# Nanobody design against a DinB family protein from Spartinivicinus

Target sequence: MKATIQGSLAVLNQAFSLIQQLSIDDYQTPIAPLNSSIGQHIRHVLDHYAHLQHWEPGSVLDYDQRKRGTEIESNPAAALTQIVCLQEWLNRLLDLENQSMTLRSLVVDNPSPISCATSFQRELLFSASHAVHHYALISVILKLKKIPVDEAFGVAPATLEYQQQPLRKL

Starting nanobody (VHH): QVQLQESGGGLVQPGGSLRLSCAASGSPISLYSAGWYRQAPGKQREPVAISTRRGVTDYAEPVKGRFTISRDNAQNKVYLQMNSLKPEDTAVYYCWLRRVNVLENSWGQGTQVTVSS

A model of the two together, with the target as the first chain:
Amino acid sequence: MKATIQGSLAVLNQAFSLIQQLSIDDYQTPIAPLNSSIGQHIRHVLDHYAHLQHWEPGSVLDYDQRKRGTEIESNPAAALTQIVCLQEWLNRLLDLENQSMTLRSLVVDNPSPISCATSFQRELLFSASHAVHHYALISVILKLKKIPVDEAFGVAPATLEYQQQPLRKL
Amino acid sequence: QVQLQESGGGLVQPGGSLRLSCAASGSPISLYSAGWYRQAPGKQREPVAISTRRGVTDYAEPVKGRFTISRDNAQNKVYLQMNSLKPEDTAVYYCWLRRVNVLENSWGQGTQVTVSS
């Protein structure tokens, strides 16, 4: 799991580096046409990781079981604190083996949740991809607000690797 | 690259006050977000306070209204003012700094705070 954990640490660091430079107004104020704020997207990313953080062996993973925390949406300092907490947790997992899990999820047009087999590593990969999706939307918000955007922010790892080929060994 | 040293810990009675200091060298603290963590015996480290690079602050719920994080850019120091101390505040306190595009916090070695009669 080490490489997958390191990928999530790097994905969370992209959020840290962005948020620490934002004013509270830039972070929390929604903007048309998306009608969402940077803070709302960050909360979705961090809540997704928090479900994995609070998962215990033998329990069922359910991202639809929610927690309501508006502090992360409105206060960039609260978001940075959560990012540090998540990264400290991930660093404690570097030497652990992958674990089997059961995911419960609601699906469109099905009144009952379904269950499927997954693993901790697979869910970390999904959480990182889910984060990159929200970061791409955040970069649209940054452009609408005329805030400078790092070209690497919100870009998938495979795309970043291709763009950096001259700096990497083949 | 930035080196951190905490000071100002010690033994204090319940209701007392302490001011922790974190001296940074090798880089100006204005480039960093800063925070304090604490670790009680047998527990995981937990956040206490944060100041973003833009000066936005947040505090852990048990310390809200009692603790204040601040900076002195001229002396290159970060402070934690701790008032109305309780036995539950007994821990080793660590400061940290992180600048943009760095994957890890820079951590200090910690300073012991003991709140006891």

The site was mostly helical, spanning target residues Leu9 to Ile24 and Glu71 to Glu88. The binder's CDR3 lay mainly along the first stretch, CDR2 bridged both, and framework residues met the second. All structures and binding outcomes here were computed, not measured. Numbering is sequential along each chain, and every swap was in the binder.

1. R54S replaced a CDR2 arginine that lay against target Gln21 and hydrogen-bonded to its backbone. As a result, predicted affinity held, and the starting design remained the running best. Serine still touched Gln21 and bonded to the backbones of target Gln20 and Leu22, apparently compensating for the arginine.

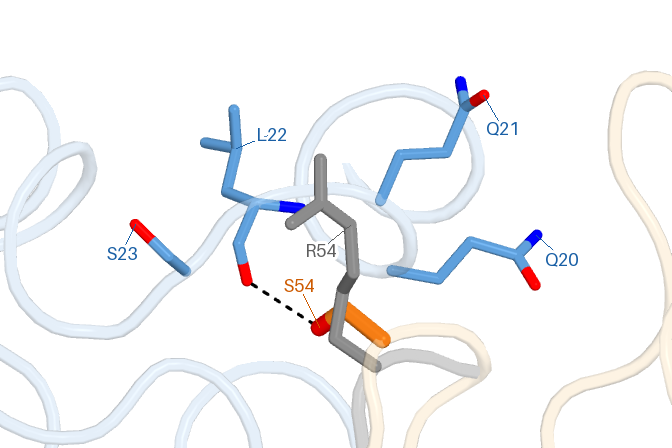
R54S beside target Gln20 to Ser23, with the old side chain gray, the new one orange and target residues blue. Dashes in these pictures mark polar contacts in a single prediction; the text counts only contacts that most of the models share.

2. T52A+V102L changed a CDR2 threonine resting on target Ala77 and Leu80 and a CDR3 valine whose backbone bonded to target Asn13. Once both swaps were made, the predicted interaction was severely undermined. No reliable pose emerged. Shortening Thr52 may have removed useful packing, but neither swap was tested alone.

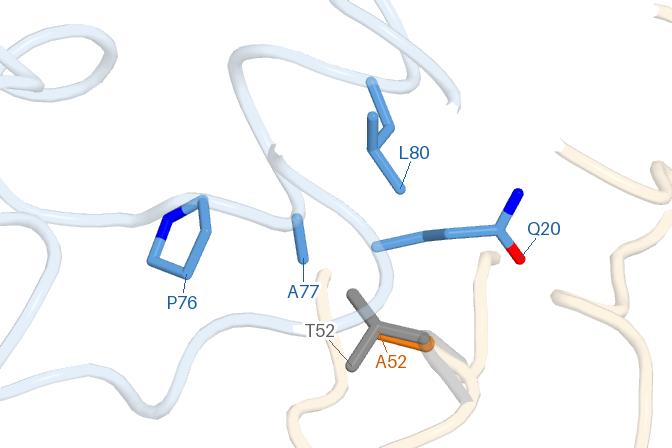
T52A overlaid on the earlier pose, near target Ala77 and Leu80.

3. V56I+V102S changed a CDR2 valine touching target Pro76 and the valine bonded to target Asn13. The model suggested that the pair enhanced recognition, and it became the running best. Ile56 reached target Ser23 and Ile24 as well as Pro76. Ser102 made little contact, though binder Asn101 gained a hydrogen bond to target Ser17. Isoleucine's extra carbon plausibly improved packing, but either swap could have contributed.

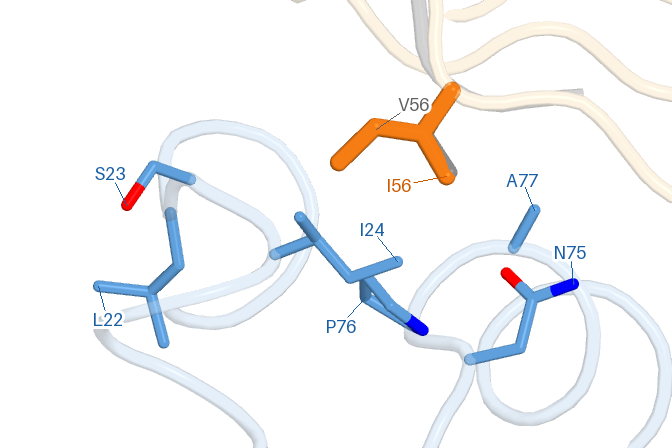
V56I near target Ser23, Ile24 and Pro76.

4. R54E+L103I replaced the arginine lying along target Gln21 to Ser23 and a CDR3 leucine against target Asn13. This candidate was expected to bind less avidly than the running best. Ile103 kept its contact, whereas Glu54 lost the hydrogen bond and only grazed target Leu22. A carboxylate cannot donate to backbone carbonyls, which may explain the decline, although isoleucine's branching could also have mattered.

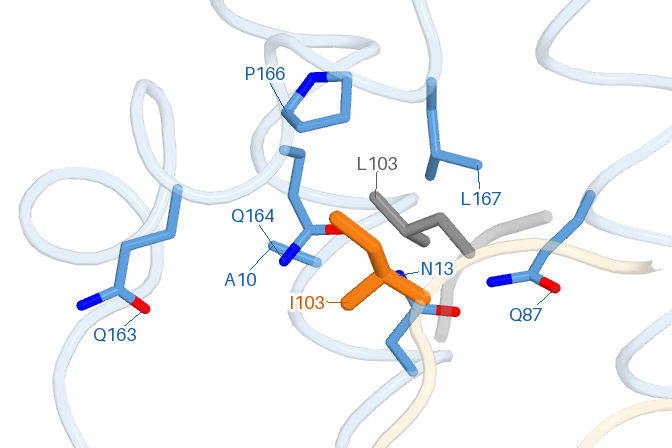
L103I near target Ala10, Asn13 and Gln87.

5. N101F replaced a CDR3 asparagine bonded to target Ser17 through both backbone and side chain. As a result, computed affinity decreased. Phenylalanine kept the backbone bond and leaned on Ser17, but lost the side-chain bond. A bulky nonpolar ring probably suited this polar spot poorly.

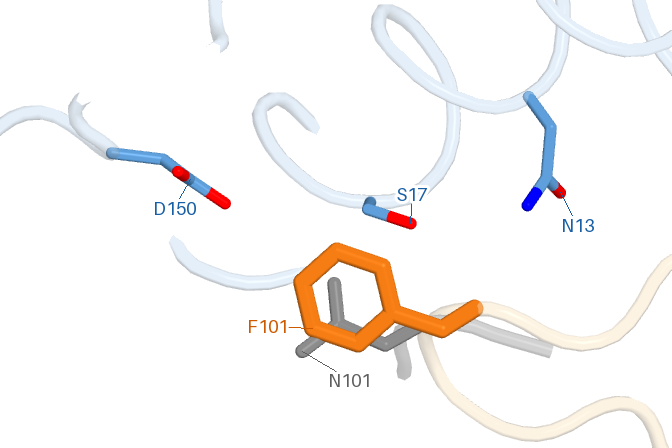
N101F near target Asn13, Ser17 and Asp150.

6. S33A replaced a CDR1 serine whose backbone and hydroxyl bonded to target Gln20. Once it was made, the modelled interaction was strengthened, and the swap joined the running best. Alanine only brushed target Phe16, Gln20 and Leu80, but the backbone of binder Arg53 now bonded to Gln20, and binder Asp58 bonded to target Thr81. Removing the hydroxyl may have let CDR2 settle more favorably.

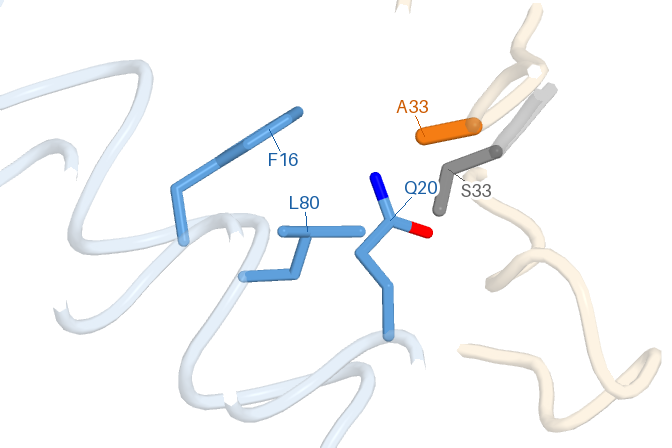
S33A near target Phe16, Gln20 and Leu80.

7. I50A+V100Q changed a CDR2 isoleucine seated on target Leu80 and Thr81 and a CDR3 valine against target Ser17 and Gln20. The model suggested that the pair greatly hindered recognition. Gln100 bonded to the Ser17 backbone but left Gln20, Ala50 scarcely reached the target, and binder Trp96 lost target Phe16. Lost hydrophobic packing was a likely cause, though the swaps were not separated.

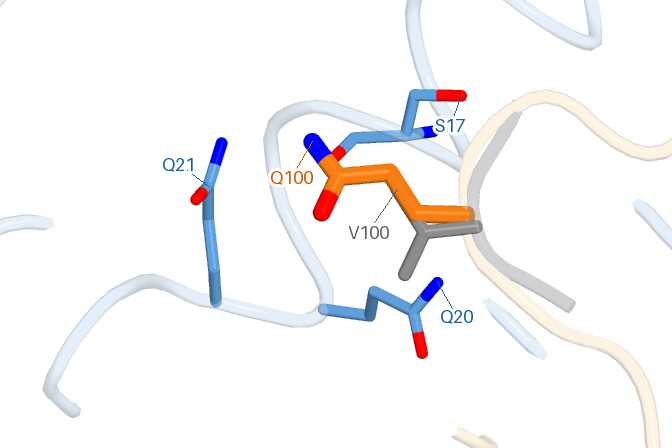
V100Q near target Ser17, Gln20 and Gln21.

8. T57I+V100L replaced a CDR2 threonine whose backbone bonded to target Asn75 and the valine against target Ser17 and Gln20. This binder was predicted to hold the target less avidly than the running best. Both positions kept their contacts, leaving the decline unexplained.

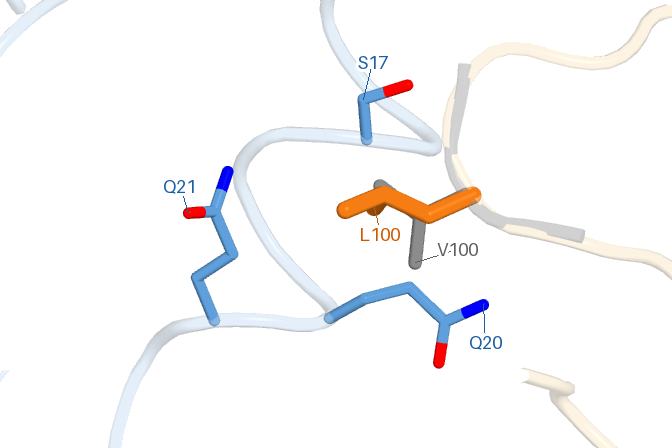
V100L near target Ser17, Gln20 and Gln21.

9. L103T replaced the leucine that now touched target Leu9 as well as Asn13. Predicted affinity fell as a result. Threonine retained only Asn13, and binder Ser102 lost the backbone bond it made to that residue in the running best. The shorter side chain apparently could not span the gap to Leu9.

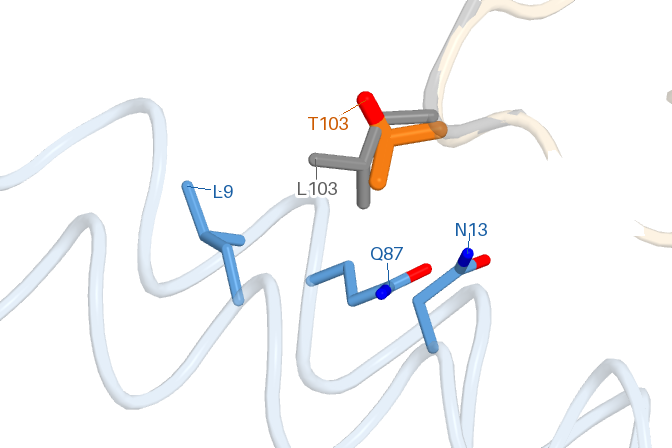
L103T near target Leu9, Asn13 and Gln87.

10. R54L+N101Q changed the arginine bonded to the backbone of target Gln21 and the asparagine bonded to target Ser17. With both swaps made, the computed interaction was preserved, and the running best stood. Leu54 lay against target Gln21 and Leu22, while Gln101 kept only the backbone bond. Neither lost side-chain bond seemed essential, so phenylalanine's earlier penalty more likely reflected its bulk or nonpolar character.

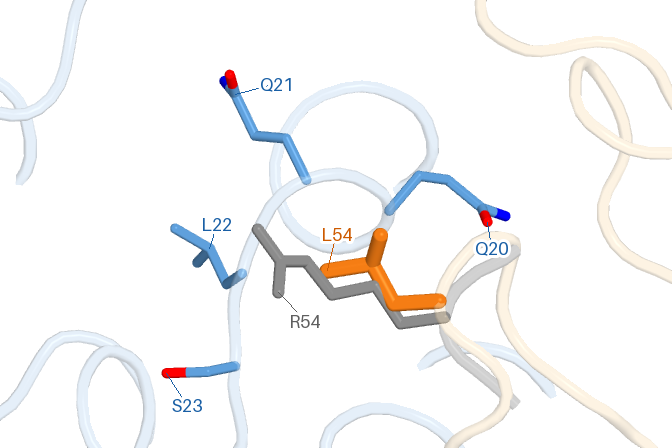
R54L beside target Gln20 to Ser23.

11. Y32W+R98E replaced a CDR1 tyrosine grazing target Gln20 and a CDR3 arginine that lay on target Phe16 and bonded to Asn13 and Gln87. The model suggested that recognition was sharply hindered, and it gave no trustworthy pose. Reversing the charge of the well-connected arginine was the likelier cause, though the larger tryptophan could have contributed.

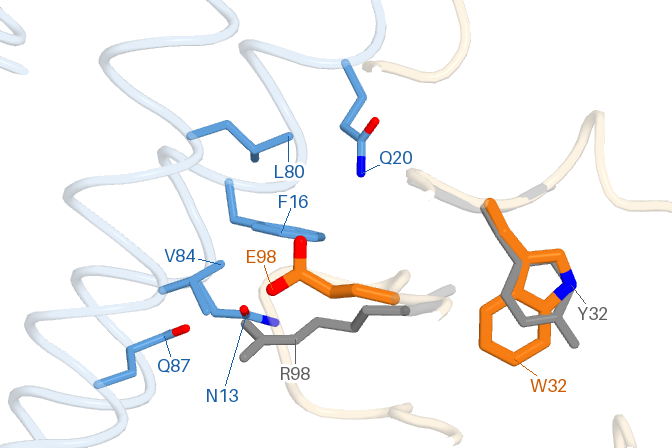
Y32W+R98E overlaid on the earlier pose, near target Asn13, Phe16, Gln20 and Gln87.

12. V100S+L103R changed the valine against target Ser17 and Gln20 and the leucine against target Leu9 and Asn13. This candidate was expected to bind about as avidly as the running best and was not carried forward. Ser100 hydrogen-bonded to both of valine's partners. Arg103 kept leucine's contacts and bonded to target Gln6, its long aliphatic stem apparently standing in for leucine. Losses elsewhere, including binder Asp58's bond to target Thr81, may have offset these gains.

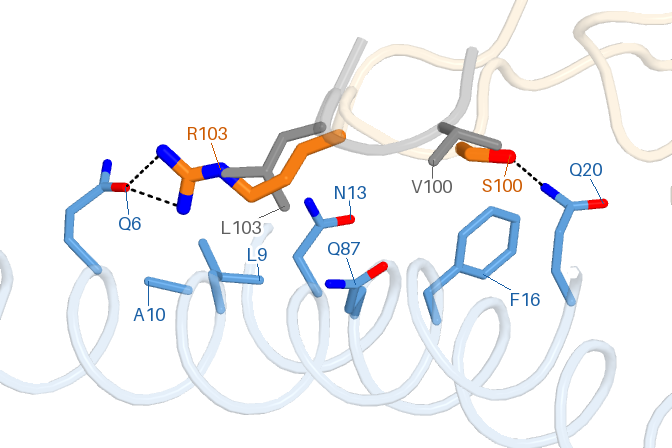
V100S+L103R near target Gln6, Leu9, Asn13 and Gln20.

13. Y32D+R98Y replaced the tyrosine skimming target Gln20 and the arginine engaging target Asn13, Phe16 and Gln87. As a result, modelled affinity dropped steeply. Asp32 remained peripheral. Tyr98 kept Phe16 and bonded to target Ser17, but the bonds to Asn13 and Gln87 vanished, as did binder Asn101's bonds to Ser17. Disruption of this polar network probably mattered, although the new charge at position 32 could not be excluded.

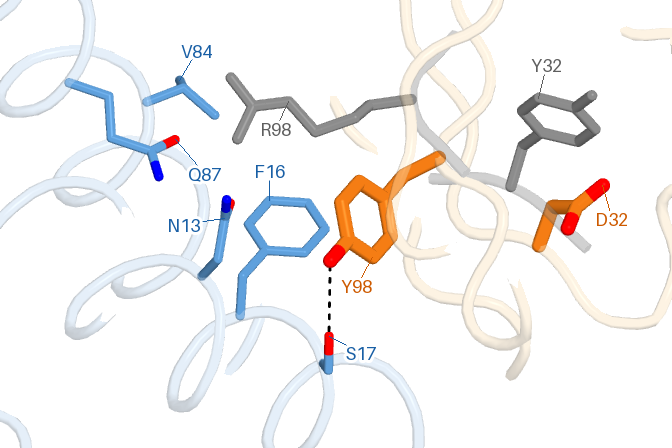
Y32D+R98Y near target Asn13, Phe16, Ser17 and Gln87.

14. R99W replaced a CDR3 arginine in marginal contact with target Phe16. Once it was made, the predicted interaction was weakened. Tryptophan hardly engaged Phe16 either. Binder Asn101 lost its bonds to target Ser17 while the backbone of binder Val100 gained one, suggesting an unfavorable shift of the loop.

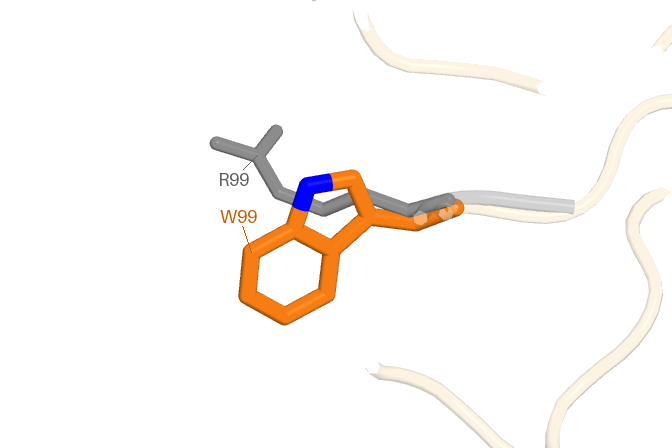
R99W, with no target residue close enough to draw.

15. R54L+R98Q changed the arginine on target Gln21 and Leu22 and the arginine linking target Asn13, Phe16 and Gln87. The model suggested that the pair hindered recognition. Leu54 kept its packing without the hydrogen bond. Gln98 retained Asn13 and Phe16 but lost Gln87, and binder Trp96 came off Phe16. Because R54L had been tolerated in candidate 10, glutamine's shorter reach or missing charge was the likelier cause.

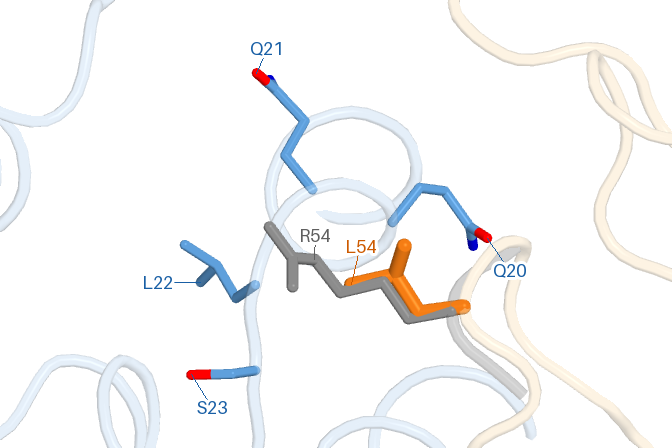
R54L near target Gln20, Gln21, Leu22 and Ser23.

The overall best was candidate 6, carrying S33A+V56I+V102S. It was predicted to bind far better than the starting design, with a confidently modelled interface.

Final sequence: QVQLQESGGGLVQPGGSLRLSCAASGSPISLYAAGWYRQAPGKQREPVAISTRRGITDYAEPVKGRFTISRDNAQNKVYLQMNSLKPEDTAVYYCWLRRVNSLENSWGQGTQVTVSS

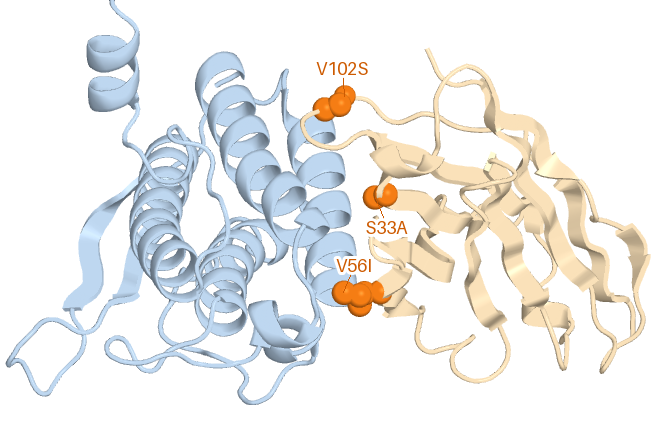
The final complex, with the target pale blue, the binder pale orange and the side chains changed by S33A+V56I+V102S as orange spheres.

In CDR3, the predictions favored Arg98, which reached target Asn13 and Gln87 while sharing Phe16 with binder Trp96, although it was only ever replaced in paired swaps. They also favored a compact residue at 100, an amide at 101 facing target Ser17, and a side chain at 103 long enough to reach target Leu9. Elsewhere they favored alanine at 33, Ile56 paired with Ser102, and retaining Ile50 and Thr52 against the target helix from Ala77 to Thr81. Binder position 54 accepted arginine, serine or leucine. The swaps to avoid on these predictions were N101F, L103T and R99W and, less certainly because they came in pairs, glutamate at 54, alanine at 50 or 52, larger residues at 100, and replacements of Arg98.